The target is a type II toxin-antitoxin system RelE/ParE family toxin from Collinsella.

Target sequence: MTYRIRVVPALTERLGEITTYIRDDLGLPKSASMLYDDLEAKFAVIEEFPRAYMVDKDASRAIGEEIRGVSIRSFKLLYWIDDAEQTVLAFAILFRGEDPKALSKNTFLL

Starting nanobody, numbered sequentially along the chain: QVQLQESGGGLVQPGGSLRLSCAASGTSSNIVNMGWYRQAPGKERELVASIIGRSVLSYAESVEGRFTISRDNVKNTLYLQMNSLKPEDTAMYYCRDYVEGSWGQGTQVTVSS

Predicted complex (target, then binder):
Amino acid sequence: MTYRIRVVPALTERLGEITTYIRDDLGLPKSASMLYDDLEAKFAVIEEFPRAYMVDKDASRAIGEEIRGVSIRSFKLLYWIDDAEQTVLAFAILFRGEDPKALSKNTFLL
Amino acid sequence: QVQLQESGGGLVQPGGSLRLSCAASGTSSNIVNMGWYRQAPGKERELVASIIGRSVLSYAESVEGRFTISRDNVKNTLYLQMNSLKPEDTAMYYCRDYVEGSWGQGTQVTVSS
Repeated sequence: MTYRIRVVPALTERLGEITTYIRDDLGLPKSASMLYDDLEAKFAVIEEFPRAYMVDKDASRAIGEEIRGVSIRSFKLLYWIDDAEQTVLAFAILFRGEDPKALSKNTFLL
Repeated sequence: QVQLQESGGGLVQPGGSLRLSCAASGTSSNIVNMGWYRQAPGKERELVASIIGRSVLSYAESVEGRFTISRDNVKNTLYLQMNSLKPEDTAMYYCRDYVEGSWGQGTQVTVSS
């Protein structure tokens, strides 16, 4: 059974900021494009197998829910599974080494 | 470089509907990571709806259930179907391509009796 993926608006905005930085500040437009390609590939897996990627223990502790993470280039995408609605909510993307301890339940609501 | 052209704005009564279009050109590839934004007078530009890849959607809470984002890959065109329009939806509406960071020129939507 396929899950629907939703992203919170804040994640959409963050992705735009990241790709603008990669493209304009780093001068790497192909890398910015490939970030979205890789994201789509990971979403395709998650739609079919929402539990394919590991639980992120630090994010789960910070939020108080079971949070899973998947690497996308030098970033980690965080998502939560709503089995009742058969929906996956993607809500954050972190740089490698970024501390997820600042995350909270309010991050879902953004 | 991607070029974006919005159309479909106009004046409409409360409760009415409009369909915005954003035609993308200047590339041989389909543009698949796009969104609609709006800016009302005196306010910051805000995300209205986005589509990432084939089917990954996001909607602002204020428009959920009333607006629908969609894309026609053959025409390389992004749409925003806007139903049950309210005066609070009055704004300049912009489409955006996330990969190149391009913006359209905007199309005005005015909801007034």

All structures and outcomes here are computed by a structural model, so they are plausible but untested by experiment.

Step 1. Binder Y59, in CDR2, only grazes target R6 and P9. What does Y59->K do to the starting design?

Result: Predicted affinity falls sharply, and the model finds no reliable pose. Such light contacts do not explain the loss, though the ring may support the nanobody's own fold. The start remains the template, the best design so far and the basis for each replacement.

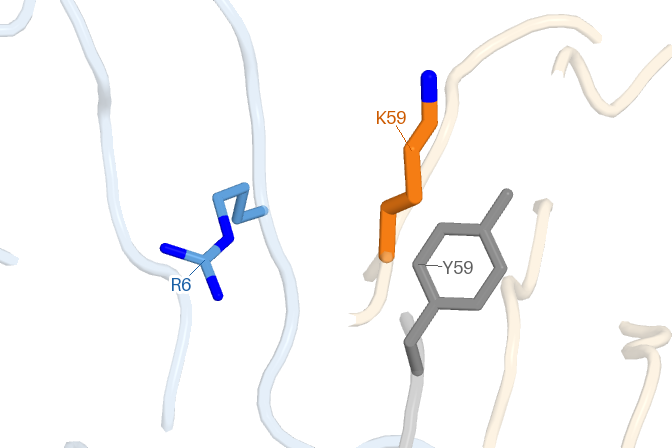
Y59->K beside target R6, with the old side chain gray, the new one orange and target residues blue. Here and below, any dashes link polar atoms that lie close in one sampled model; the text counts only contacts that most of the models share.

Step 2. Binder V56, in CDR2, rests against target I5, V7 and F43. How does V56->I fare?

Result: It is a poorer predicted binder and is dropped. I56 keeps V7 and F43 but loses I5, while binder V99 leaves target Y36. This hydrophobic patch seems sensitive to shape.

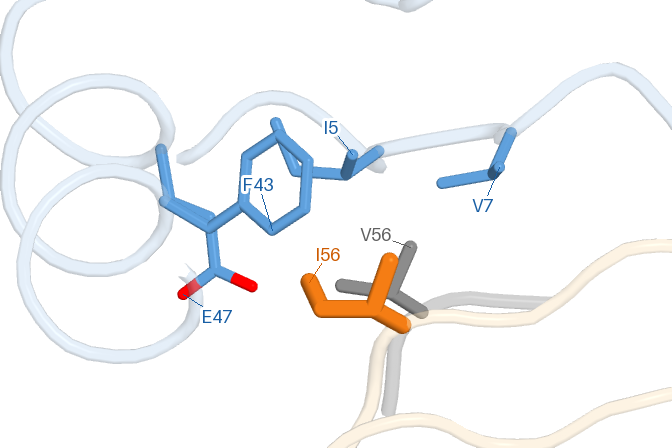
V56->I with target I5, V7, F43 and E47.

Step 3. In the binder's CDR2, S50 hydrogen-bonds to target T12, and Y59 skims R6 and P9. In CDR3, V99 lies against target S33 and Y36 and bonds to R23 through its backbone. What follows from S50->Y + Y59->F + V99->I?

Result: The variant is far inferior by the score, with no dependable pose, and the template stays. A ring at position 50 may crowd target T12, but no single replacement can be blamed.

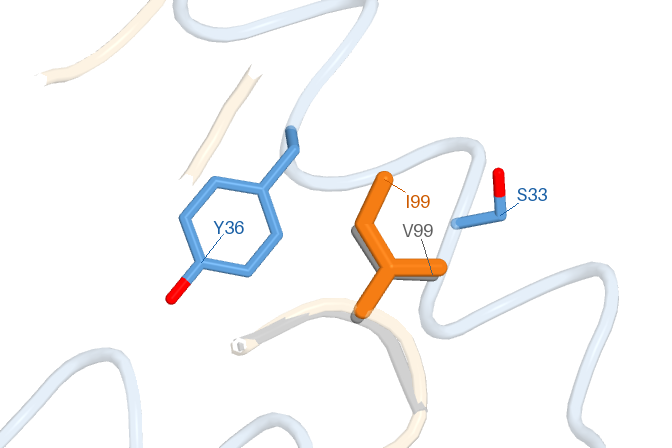
V99->I overlaid on the template's pose, with target S33 and Y36.

Step 4. Binder E100, in CDR3, makes a backbone hydrogen bond to target R23. What is the effect of E100->Y?

Result: Predicted affinity falls, so E100 stays. Y100 hardly reaches target R23, and binder framework residue Y37 loses its hydrogen bond and packing with target E13. That distant loss suggests a shift in how the nanobody sits.

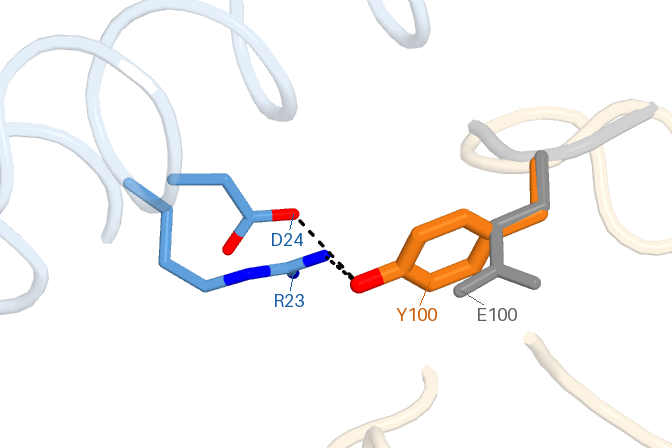
E100->Y near target R23 and D24, with the old binder overlaid on the new pose.

Step 5. Binder Y98, in CDR3, packs against target T12 and Y36, and its backbone bonds to T19. How does Y98->H compare?

Result: It is predicted to destabilize the complex greatly and is discarded. No convincing pose emerges. The smaller, more polar histidine probably cannot fill the space between the two target helices as tyrosine does.

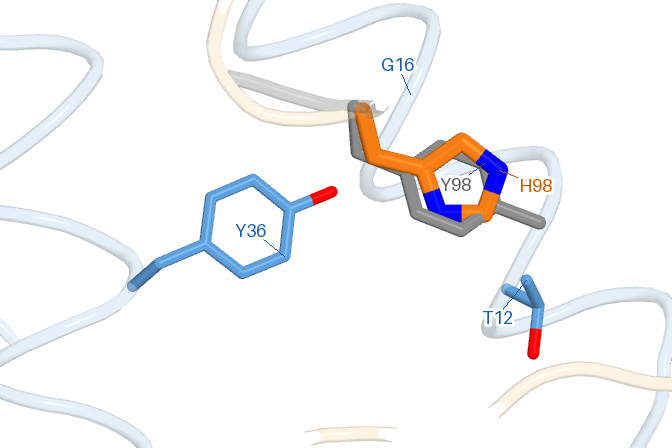
Y98->H overlaid on the template's pose, with target T12, G16 and Y36.

Step 6. Binder S55, in CDR2, hydrogen-bonds to target E47. What does S55->N do?

Result: Predicted affinity rises, and this variant becomes the template. N55 also bonds to target E47, although binder V99 loses its packing on target Y36. The longer amide may meet the carboxylate at a more comfortable angle.

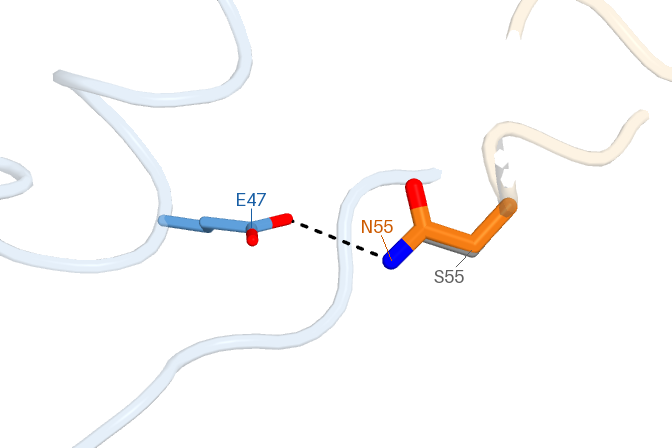
S55->N with target E47.

Step 7. Binder V56 sits on the hydrophobic patch of target I5, V7 and F43. What happens with V56->P?

Result: This is a much poorer predicted binder, without a reliable pose, and valine stays. Proline restricts the backbone, which may upset the pairing of neighboring binder L57 with the target strand at V7.

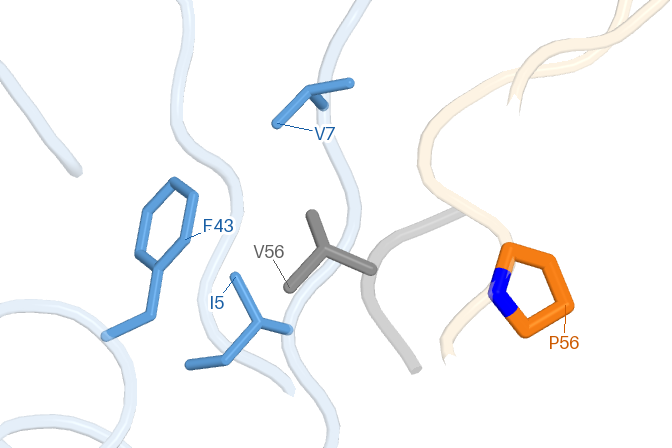
V56->P overlaid on the template's pose, with target I5, V7 and F43.

Step 8. Binder G53, in CDR2, makes only marginal contact with target E40. How does G53->Y fare?

Result: By the score it is far inferior, and it is rejected. Y53 packs against target E40, F43, A44 and E47, bonding to E47 and the A44 backbone. Binder N33, V56 and V99 gain contacts too. However, binder L57 loses its backbone bonds to target R6 and V7, so the new contacts appear to come at the cost of strand pairing.

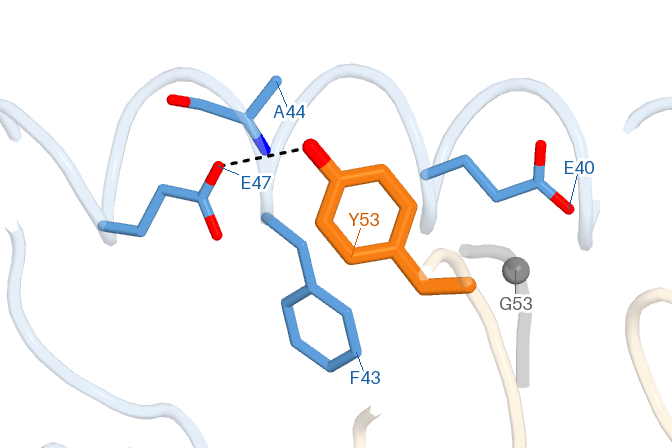
G53->Y with target E40, F43, A44 and E47.

Step 9. Binder I52, in CDR2, leans on target Y36. What does I52->T change?

Result: Predicted affinity falls steeply, so the template is unchanged. T52 trades that packing for a hydrogen bond to target E40. Binder G53 and R54 gain contacts with the same helix, while L57 loses its backbone bond to target R6. Polar bonding seems a poor substitute for a sizable nonpolar side chain here.

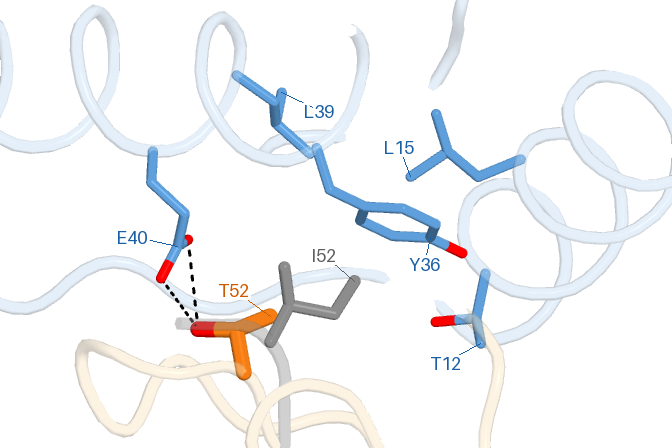
I52->T with target T12, L15, Y36, L39 and E40.

Step 10. Binder R54, in CDR2, forms a salt bridge with target E40. How does R54->Y compare?

Result: The replacement is predicted to destabilize the complex and is not kept. Y54 only brushes target E40, and binder L57 loses its backbone bond to target R6. A positive charge probably suits this acidic spot better than a neutral ring.

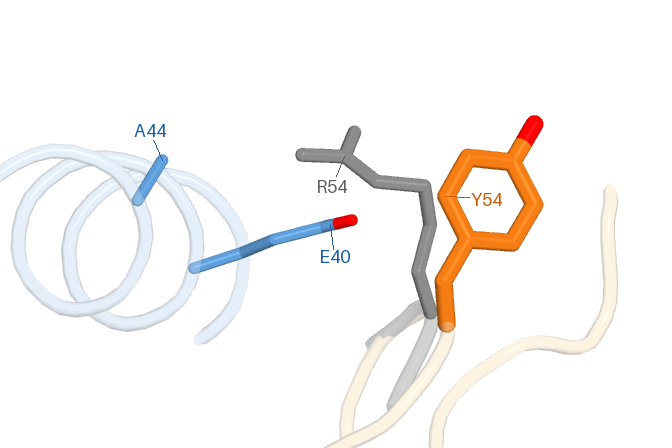
R54->Y with target E40 and A44.

Step 11. Binder L57, in CDR2, uses its backbone to bond to target R6 and to the backbone of V7. What is the effect of L57->I?

Result: The variant is inferior by the score, and leucine stays. I57 keeps the pairing with target V7 but not the bond to R6. These backbone contacts alone do not establish why the isomer does worse.

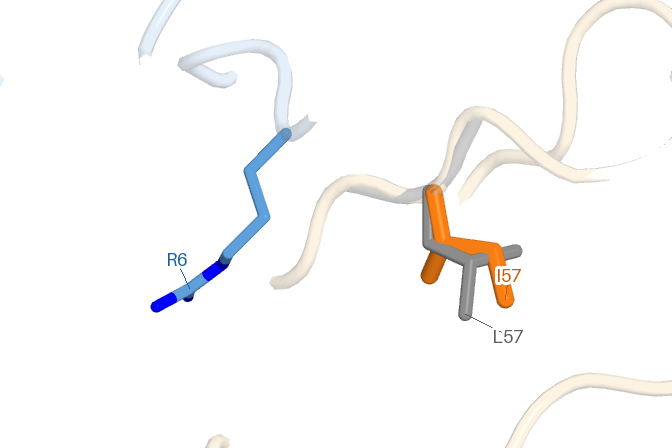
L57->I with target R6.

Step 12. Binder E100 reaches target R23 through a backbone hydrogen bond. What does E100->I do?

Result: Predicted affinity is essentially unchanged, and the template stays. I100 keeps the bond, and binder V99 regains target Y36. The glutamate side chain appears dispensable, as might be expected for a backbone contact.

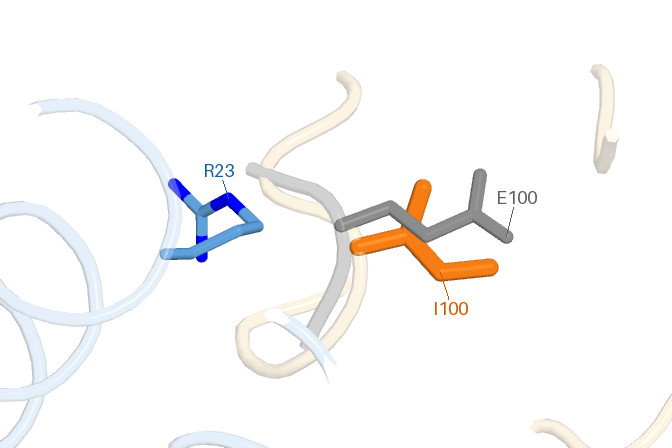
E100->I with target R23.

Step 13. Starting again from binder E100 and its backbone bond to target R23, what follows from E100->R?

Result: This is a better predicted binder and the new template, carrying N55 and R100. R100 makes little contact with target R23, and binder V99 again packs on target Y36. Isoleucine restored that packing without benefit, so the contacts do not explain the gain. Longer-range attraction to acidic target residues such as D24 is one possibility.

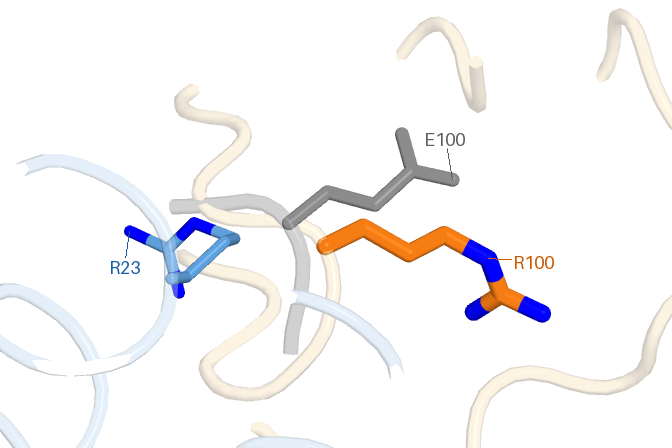
E100->R with target R23.

Step 14. Binder S58, in CDR2, packs against target V7 and hydrogen-bonds to its backbone. How does S58->G fare?

Result: A large fall in predicted affinity leaves the template as it is, and no trustworthy pose is found. Glycine removes the hydroxyl and adds flexibility, which may loosen the strand pairing in this particular CDR2 sequence.

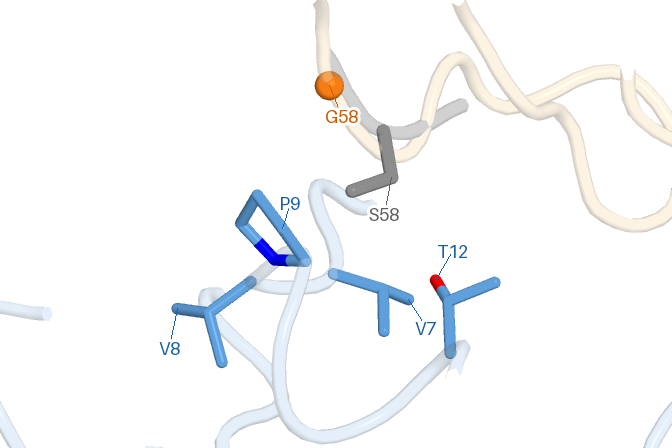
S58->G with target V7, V8, P9 and T12.

Step 15. Binder L57 makes backbone bonds to target R6 and V7. What happens with L57->T?

Result: It is about level by the score and is not adopted. Like isoleucine, T57 keeps the bond to target V7 and loses the one to R6, so that loss alone cannot explain step 11. A small polar side chain seems acceptable here.

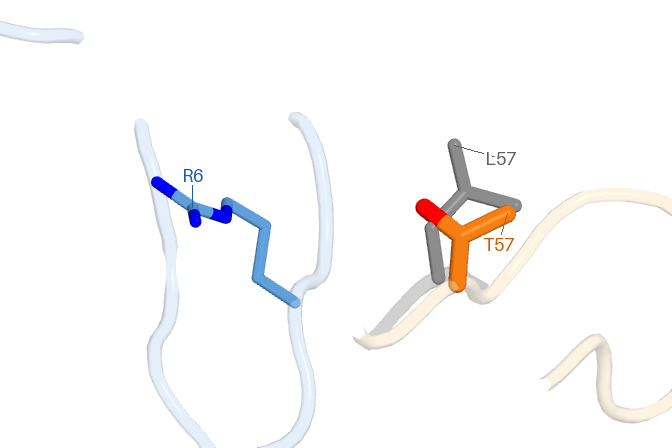
L57->T with target R6.

Step 16. Binder G53 lies just within reach of target E40. What does G53->R do?

Result: The complex is predicted to be strongly destabilized, so glycine stays. R53 forms salt bridges with target D37 and E40 and packs on E40, while binder framework residue L47 loses target E13. Tyrosine also added contacts and fared badly, suggesting that the loop needs glycine's small size or backbone freedom.

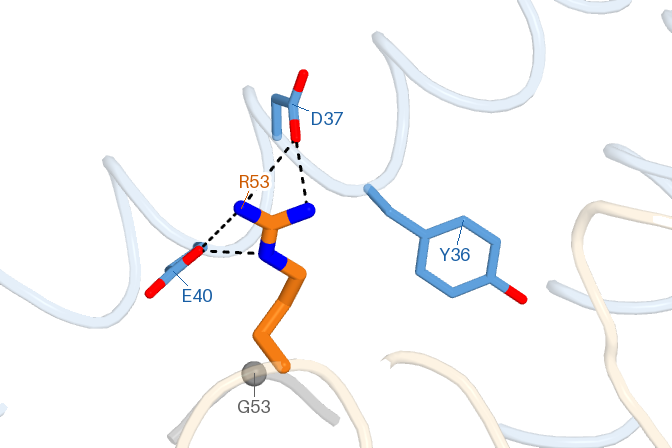
G53->R with target Y36, D37 and E40.

Step 17. Binder S58 touches target V7 and bonds to its backbone. How does S58->R compare?

Result: It is a far poorer predicted binder, with no credible pose, and is set aside. The long, charged side chain probably finds too little room against the target strand.

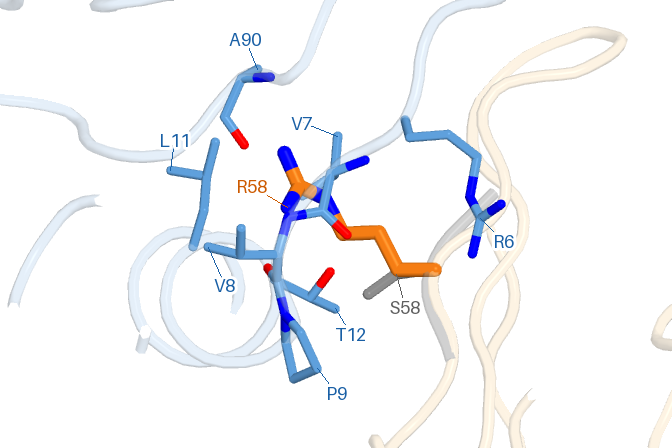
S58->R overlaid on the template's pose, with target R6, V7, V8, P9, L11, T12 and A90.

Step 18. Binder V32, in CDR1, grazes target E40, S50 hydrogen-bonds to target T12, and G101, in CDR3, skims target R23. What is the effect of V32->T + S50->T + G101->T?

Result: Predicted affinity falls markedly, and none of the three is kept. Binder T32 still only grazes target E40, T50 packs on target T12 without the hydrogen bond, and T101 packs on target R23. Binder Y98 and V99 both lose backbone bonds to R23. The lost bonds may account for the fall, but the replacements' shares cannot be separated.

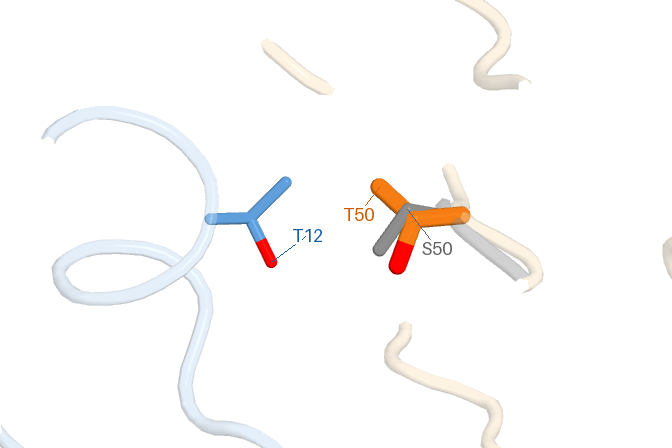
S50->T with target T12.

Step 19. In the binder, I52 rests on target Y36, L57 bonds to target R6 and V7, and S58 packs on V7 and bonds to its backbone. What follows from I52->L + L57->T + S58->G?

Result: The combination is predicted to stabilize the complex and becomes the template. Binder L52 now packs on target V7, while G58 hardly touches V7 and V56 no longer packs on it. T57 keeps the backbone pairing. Alone, L57->T was neutral and S58->G very unfavorable, so the replacements seem to depend on one another. Leucine may take over the packing that serine gives up, but I52->L was never tried alone.

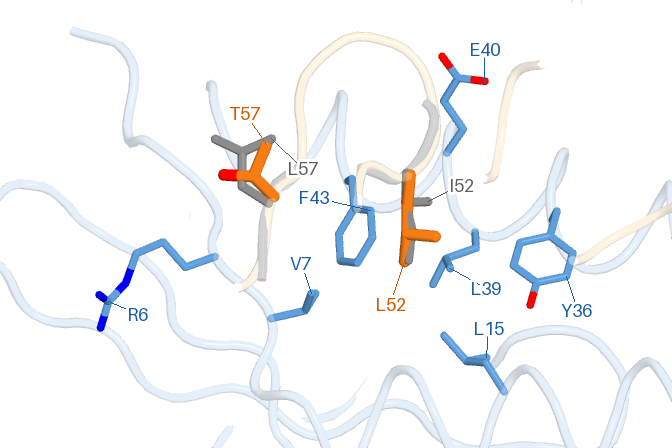
I52->L and L57->T with target R6, V7, L15, Y36, L39, E40 and F43.

The best design overall is this template, carrying I52->L + S55->N + L57->T + S58->G + E100->R. It is a far better predicted binder than the start, and its interface is modelled with confidence.

Final sequence: QVQLQESGGGLVQPGGSLRLSCAASGTSSNIVNMGWYRQAPGKERELVASILGRNVTGYAESVEGRFTISRDNVKNTLYLQMNSLKPEDTAMYYCRDYVRGSWGQGTQVTVSS

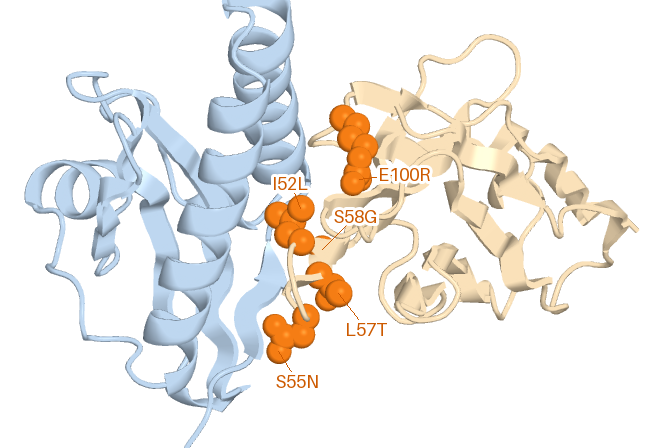
The whole final complex, with the target pale blue, the binder pale orange and side chains that differ from the start as orange spheres.

Against this target, the predictions favor a CDR2 that pairs with the strand at target V7 through the backbone of binder position 57, where leucine or threonine serves. Around it they favor nonpolar packing, with binder V56 on target I5 and F43 and a large aliphatic residue at 52. Binder position 58 should be small: serine, or glycine when accompanied by L52 and T57. Glycine is preferred at binder 53, arginine at 54 facing target E40, and asparagine at 55, although its bond to target E47 is not seen in the final model.

On the target's helices, the predictions favor binder S50 bonding to T12, the aromatic Y98 packing on T12 and Y36, and V99 on S33 and Y36, with both CDR3 backbones bonding to R23. Binder N33 also packs on target Y36. From the framework, Y37 bonds to target E13, L47 covers P9, T12 and E13, and E64 pairs with R6. Arginine does best at binder 100, for reasons the contacts leave open.

The predictions disfavor bulk at binder 53 or 58, threonine at 52, tyrosine at 54 or 100, isoleucine at 56 or 57, proline at 56, lysine at 59 and histidine at 98. They also argue against adding contacts at the expense of the backbone bonds to target V7 and R23.